Interviewer: This site mixes leucine, valine and proline surfaces with charged and polar groups, so a binder has to cover greasy patches without stranding hydrogen-bonding partners. The target is a DNA primase/polymerase bifunctional N-terminal domain-containing protein from Streptomyces sp. NHF165.

Its sequence is: MLPTVLSMVLPVPVTASPPALSAGACWLAYSTATPIAVVHAWIRHGVAEVRVPESWAVAEADLVESLHALPLLARARREGPVLIHPESQRAWWLVPASAGHHLADLRRVNVRECGATLLCPAPASYGRGRLWLENPDGSGRLTDPVALGAALSGRLRLPARSAAEGSRA

The starting nanobody is: QVQLQESGGGLVQPGGSLRLSCAASGDISSFRISGWYRQSPGKQRELVATIFYGGLAFHVYSVKGRFTISRENAKNAWYLQMNSLKPEDTGVYYCHAITLNFRDSWGQGTQVTVSS

The predicted pose of the binder on its target:
């Protein structure tokens, strides 16, 4: 529905799939109360202020710790979307709305819930130094907060070479 | 499976320069992360620099301004230009990648020795 309407309203394409939004972009914009405004901001400014809805939350974490956590989560098939901003050394993981309970003990993780904003480009794009290291893909898959907490808290050092090259699930 | 091979390490005096290269066995255009780590004797392997798809780079504080990571998709390679080298930069340098679909790969390492 949304991609068809946007194709009819918006001018000639701004992405690799110009007539319609990607499934990930559609999911992200549609999760907000103002999907058209989000899409217009992506087109006009390269980034949009996405207001965190009631359906998910954002876990803000350190960039380097997140780079180490991502392969562990992916190996366990627990990863969801993660946005990064290298200049500020921050990462933002999309997590279930209830995630604060599971992450409350982690000093270096700040969970932002409904009402906060996430400044982000469209999936598969980058803008203002921000990019999706793991894109929303339209499925609604979010990062498992228990697994995220374990991966972030256990990353005091790099994994052993053989562990880093281990098989994926 | 992507294989990674480092080159360009060696012995250099303090203040000198080296350029490390990482050659990948396949197309790197879809790599999410391309980076360099180093391991000094008796220490854990640590991140040095990372370049993401889209060309954004991150350098750790201890090397910022002296080292520059870059990436050439057409050559399936990325590089670490190391200037103003110090004895504390001595170690084995490993290239690292995270590909699409969540695989990470490591090179075998190249020795960098900075000594007077």

How do they meet?

Designer: Every structure and binding outcome here comes from computation, with nothing measured. Numbering runs sequentially along each chain, not by an antibody scheme. The binder's CDR1 loop meets target L133 and E134, its CDR2 covers the region around target P86 and L131, and its CDR3 lies against the helix bearing target P71. Framework residue Y37 hydrogen-bonds to target H68.

Interviewer: What does R32K do in CDR1?

Designer: Predicted binding is about the same, so the starting design remains the current lead. Arginine forms a salt bridge with target E134, and lysine keeps it while hydrogen-bonding to the backbone of target L133. Either positive side chain seems to serve.

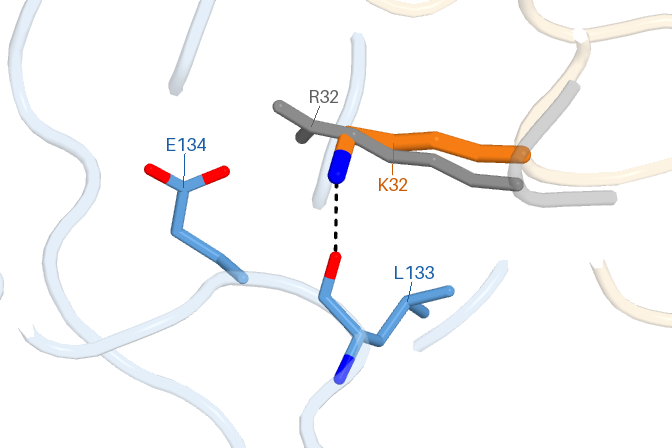
R32K beside target L133 and E134, with the old side chain gray, the new one orange and target residues blue. In every panel, a dashed line is a polar contact in that particular model; the description keeps to bonds found in a majority of the models.

Interviewer: And R32G/G54Y, across CDR1 and CDR2?

Designer: The pair is predicted to destabilize the complex greatly and is dropped. Glycine cannot make the salt bridge to target E134, and tyrosine adds a large ring where binder G54 only grazes target Y126. Either could be costly, but the variant has no reliable modelled placement.

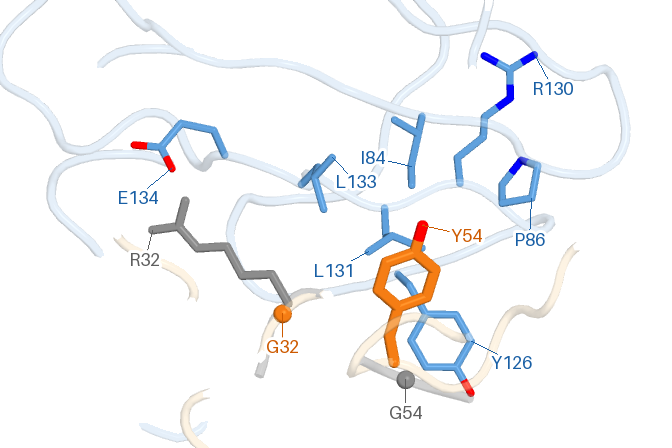
R32G/G54Y overlaid on the earlier pose, near target Y126, L131 and E134.

Interviewer: What about I98M in CDR3?

Designer: It is predicted to strengthen binding and becomes the current lead. Both side chains rest against target P71, while elsewhere binder L56 gains contact with target Y126. Flexible, unbranched methionine may fit the helix more comfortably, though the contacts alone don't establish that.

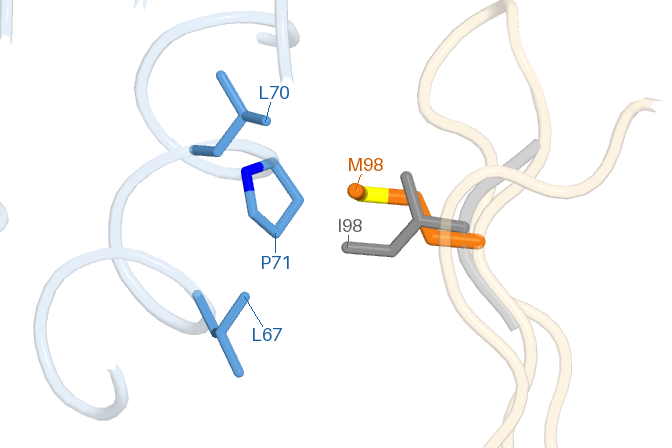
I98M with target L67, L70 and P71.

Interviewer: How does F58L/F102A fare?

Designer: It is a poorer predicted binder, so both phenylalanines stay. In CDR2, F58 covers target L63, V64, P86 and Q89, whereas leucine reaches only Q89. In CDR3, F102 meets target L70, A74 and E134, whereas alanine keeps only L70. Binder L56 also loses target L131. Reduced nonpolar coverage is the likely cost, though I can't apportion it.

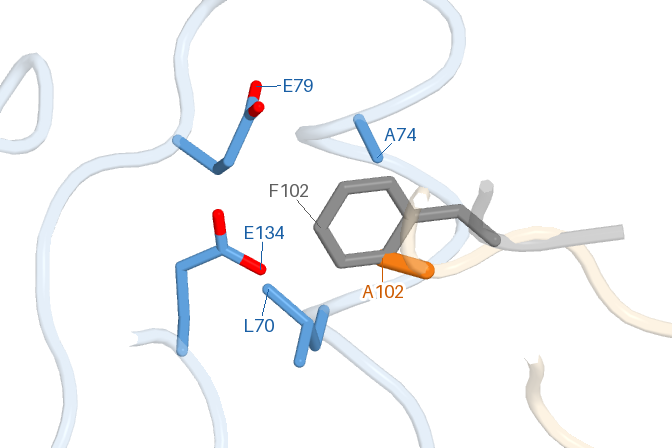
F102A with target L70, A74, E79 and E134.

Interviewer: What happens with R32Y/F102I?

Designer: Predicted binding weakens sharply, and the lead stands. No dependable arrangement emerges, so I can only infer why. Tyrosine lacks the charge that pairs binder R32 with target E134, and isoleucine lacks the broad ring that binder F102 lays beside that same glutamate.

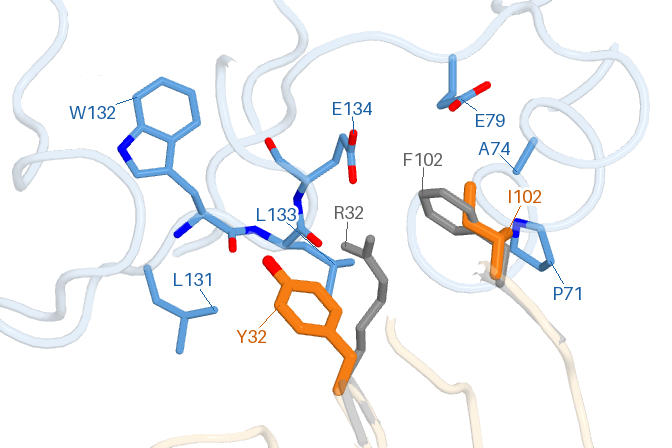
R32Y/F102I overlaid on the earlier pose, near target A74, L133 and E134.

Interviewer: And F58H/M98T?

Designer: That step gives a far poorer predicted binder and is discarded. Histidine retains target L63, V64 and Q89, but both it and binder L56 lose target P86. Threonine still meets target P71. Both substitutions bring polar groups to largely nonpolar surfaces, where shedding water may go unrewarded.

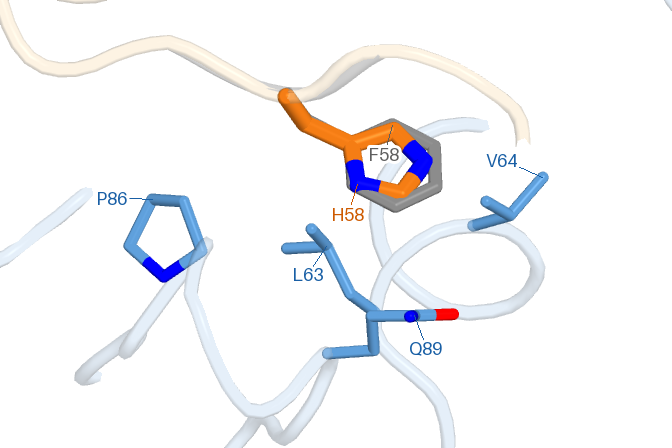
F58H with target L63, V64, P86 and Q89.

Interviewer: What does L56A do in CDR2?

Designer: It leaves predicted binding essentially unchanged and isn't adopted. Leucine touches target P86, Y126, G129 and L131, and alanine keeps P86 and Y126. The extra reach apparently adds little, so a visible contact need not be a valuable one.

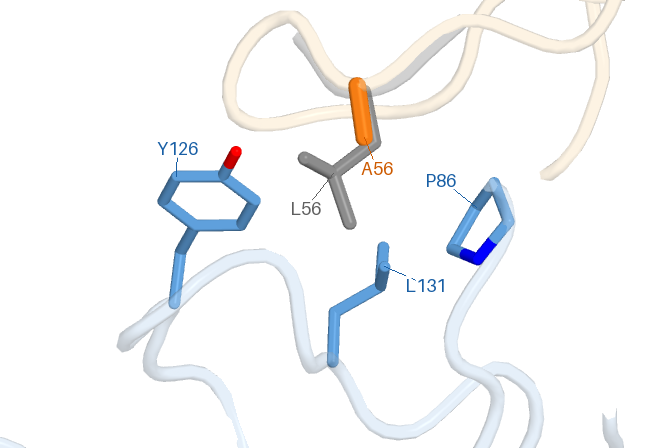
L56A with target P86, Y126 and L131.

Interviewer: How about A57F/D104H, in CDR2 and CDR3?

Designer: Together they are predicted to weaken binding greatly, so neither is kept. Binder position 57 only skims target P86 with either side chain. Binder D104 sits against target P71, while histidine merely brushes P71 and R75. The binder shifts, and its L56 loses target Y126. Added bulk may disturb the fit without buying useful contact.

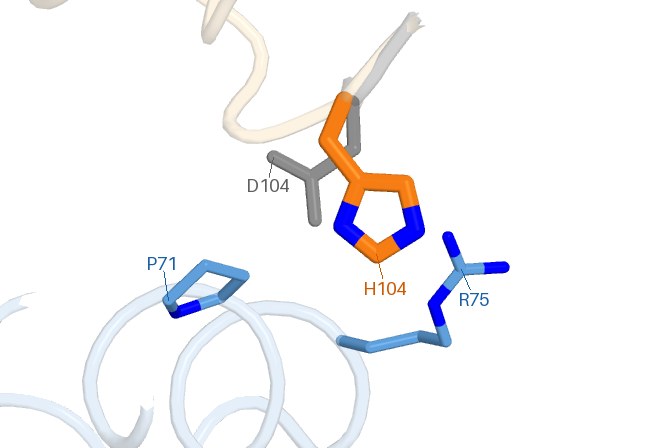
D104H with target P71 and R75.

Interviewer: What comes of F52S/F102L?

Designer: The complex is predicted to be far less stable, and the lead is unchanged. In CDR2, F52 lies on target L67, I84 and P86, a hydrophobic patch that small, polar serine would probably cover badly. The binder also loses its F102 ring, and the variant's placement is too uncertain to describe new contacts.

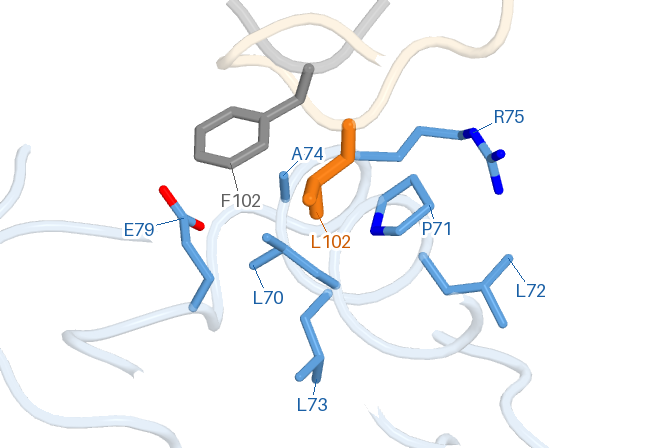
F102L overlaid on the earlier pose, near target L70, P71, A74 and E79.

Interviewer: And L56F/F58R, both in CDR2?

Designer: This is a much poorer predicted binder, also set aside. It has no trustworthy pose, but arginine would bring charge to where binder F58 covers target L63, V64 and P86. Phenylalanine might also crowd the space that binder L56 occupies near target G129.

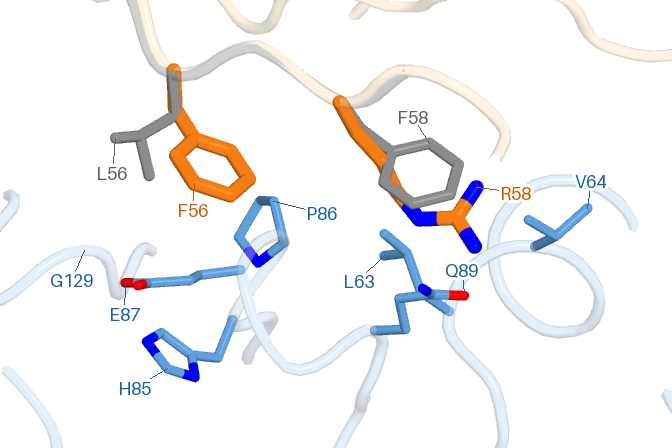
L56F/F58R overlaid on the earlier pose, near target L63, V64, P86 and G129.

Interviewer: What does F52L/F102M give?

Designer: It is predicted to destabilize the complex severely and isn't retained. Leucine keeps target I84 but loses L67 and P86, and methionine keeps target L70 and E134 but loses A74. The binder shifts, gaining framework contacts through its Q44 and L47, while its Y37 loses the hydrogen bond to target H68. Hydrophobicity alone seems insufficient, and ring shape probably matters at one or both positions.

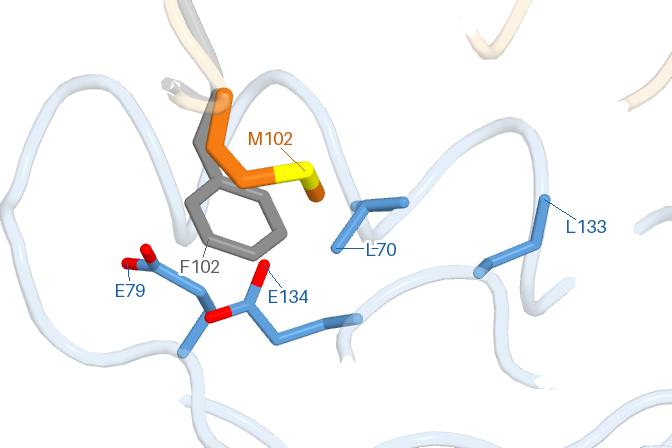
F102M with target L70, E79, L133 and E134.

Interviewer: And R32S/F102V?

Designer: Binding is predicted to be much weaker, so the lead holds. Serine gives up the charge facing target E134, and valine offers less surface to target L70 and A74. Those explanations are inferences, since the model cannot place this variant convincingly.

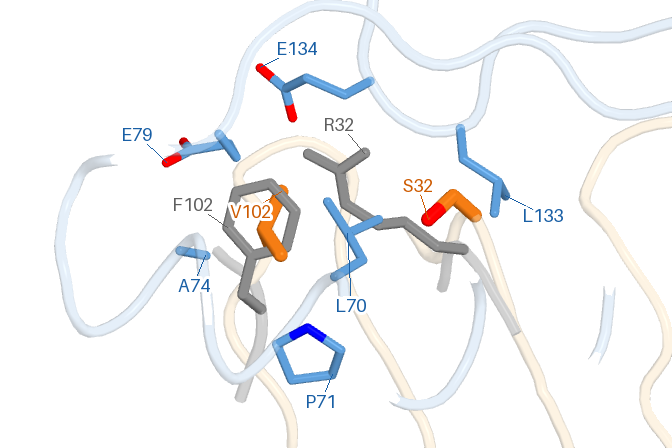
R32S/F102V with target L70, A74, L133 and E134.

Interviewer: What about I33F/D104T, in CDR1 and CDR3?

Designer: This step is predicted to stabilize the complex, and both substitutions join M98 in the current lead. Binder I33 touches target L133, whereas phenylalanine reaches L67 on the target helix. Threonine, like aspartate, sits against target P71, but without a charge. Better hydrophobic filling or easier burial beside the proline could explain the gain, and neither is isolated.

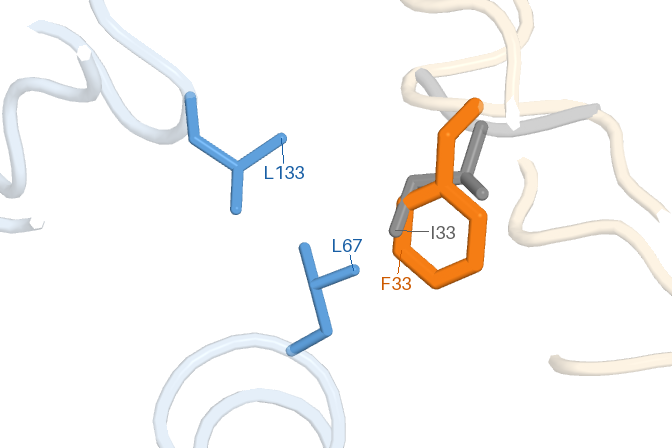
I33F with target L67 and L133.

Interviewer: How does G54V/L56A turn out?

Designer: It is a better predicted binder and takes over as the current lead. Binder G54 has no consistent partner, while valine nestles against target Y126 and L131. At binder position 56, alanine meets target Y126 in place of leucine's P86, G129 and L131. Since L56A alone is neutral in an earlier lead, valine's new nonpolar contact is the likelier contributor, although alanine may make room for it.

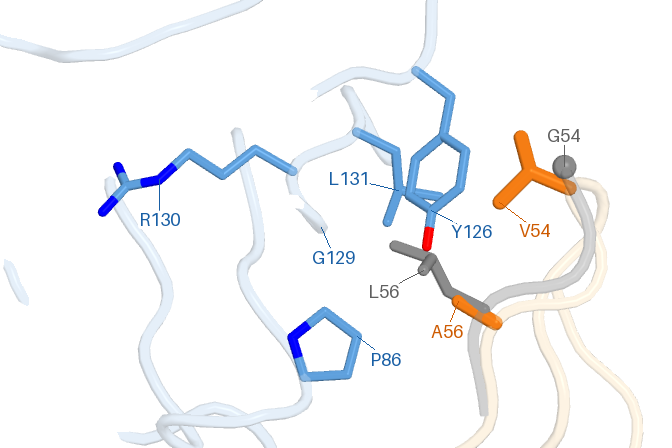
G54V/L56A with target P86, Y126, G129 and L131.

Interviewer: What happens with F52L/Y53R in CDR2?

Designer: Predicted binding falls steeply, and the pair is rejected. In this lead, F52 spans target L63, L67, I84, P86, L131 and L133, but leucine holds only L131, and the binder shifts. Binder Y53 leans on target L131 and hydrogen-bonds to the backbone of target W132, while arginine finds no lasting partner. This step alone cannot separate those losses.

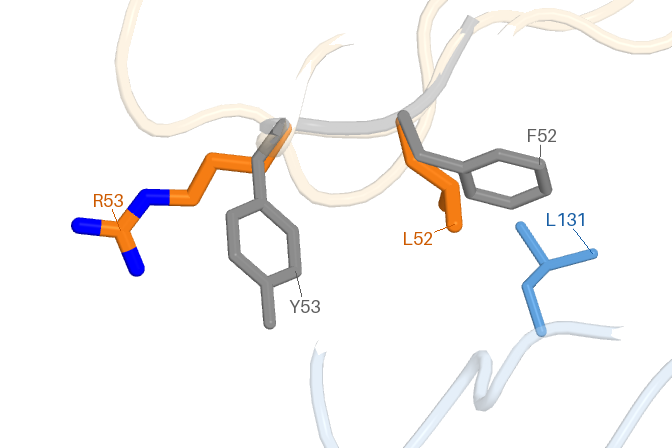
F52L/Y53R with target L131.

Interviewer: And Y53R/A57T?

Designer: The predicted stability is about level, so the lead stays. Arginine again loses the tyrosine's contacts, and threonine, like alanine, hardly reaches target P86. Binder F33 gains target L133 as binder F52 loses target L63. Unless threonine compensates, the tyrosine looks replaceable, which points to F52L as the main cost in the previous step.

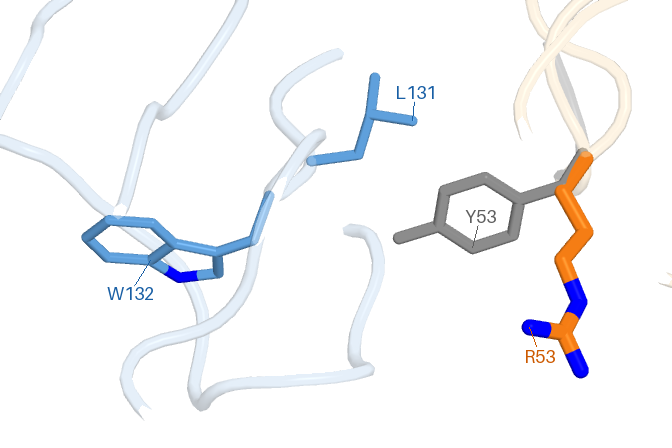
Y53R with target L131 and W132.

Interviewer: What does M98T/T104D do in CDR3?

Designer: It is predicted to weaken binding and isn't carried forward. Binder M98 lies along target L70 and P71, whereas threonine only grazes P71. The restored aspartate loses the contact that binder T104 makes with that proline. Elsewhere, binder F102 loses target E79 and binder F33 gains target L133. Thinner coverage of the helix plausibly explains the decline.

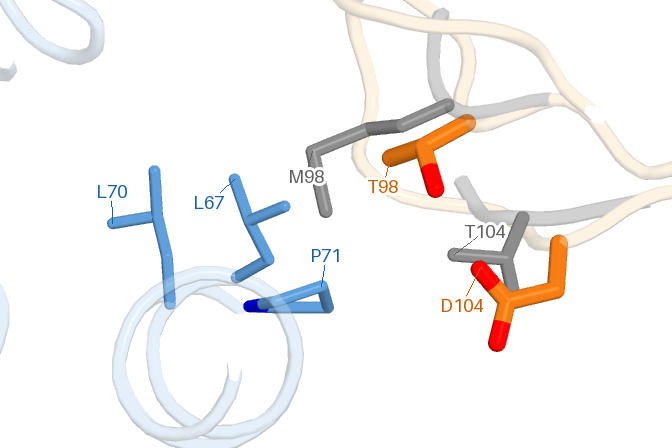
M98T/T104D with target L67, L70 and P71.

Interviewer: Which design is best overall?

Designer: The one carrying I33F/G54V/L56A/I98M/D104T is a far better predicted binder than the start, with a confidently modelled interface.

Its sequence is: QVQLQESGGGLVQPGGSLRLSCAASGDISSFRFSGWYRQSPGKQRELVATIFYVGAAFHVYSVKGRFTISRENAKNAWYLQMNSLKPEDTGVYYCHAMTLNFRTSWGQGTQVTVSS

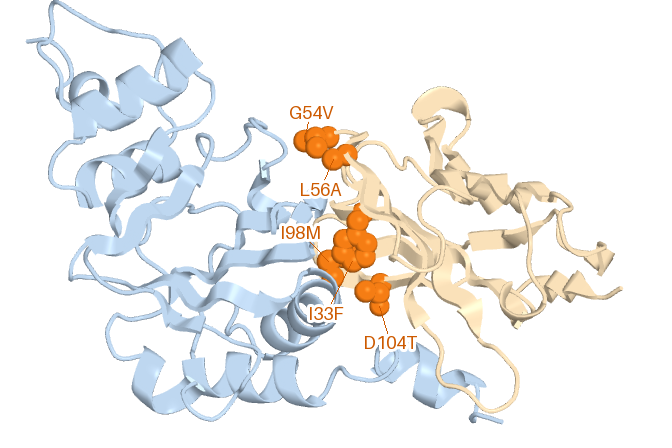
The final complex, with the target pale blue, the binder pale orange and side chains that differ from the start as orange spheres.

Interviewer: So what does this target want from a binder?

Designer: The predictions favor broad nonpolar coverage built around aromatic rings. Binder F52 covers the patch around target L67, I84 and L131, binder F58 covers target L63, V64 and P86, and binder F102 meets target L70 and A74. The case is clearest for F52, though all three rings change only alongside other substitutions.

Around them, the favored binder has F33 against target L67, a compact V54 with A56 beside target Y126, and flexible M98 with uncharged T104 over target P71. It keeps a positive residue at position 32 for target E134, and Y37, which is never varied, for target H68. Binder positions 53 and 56 appear more forgiving.

The predictions disfavor combinations that replace the central rings with smaller, aliphatic or polar side chains, remove the charge at binder position 32, put threonine at 98, or add bulk at 57 and 104 together.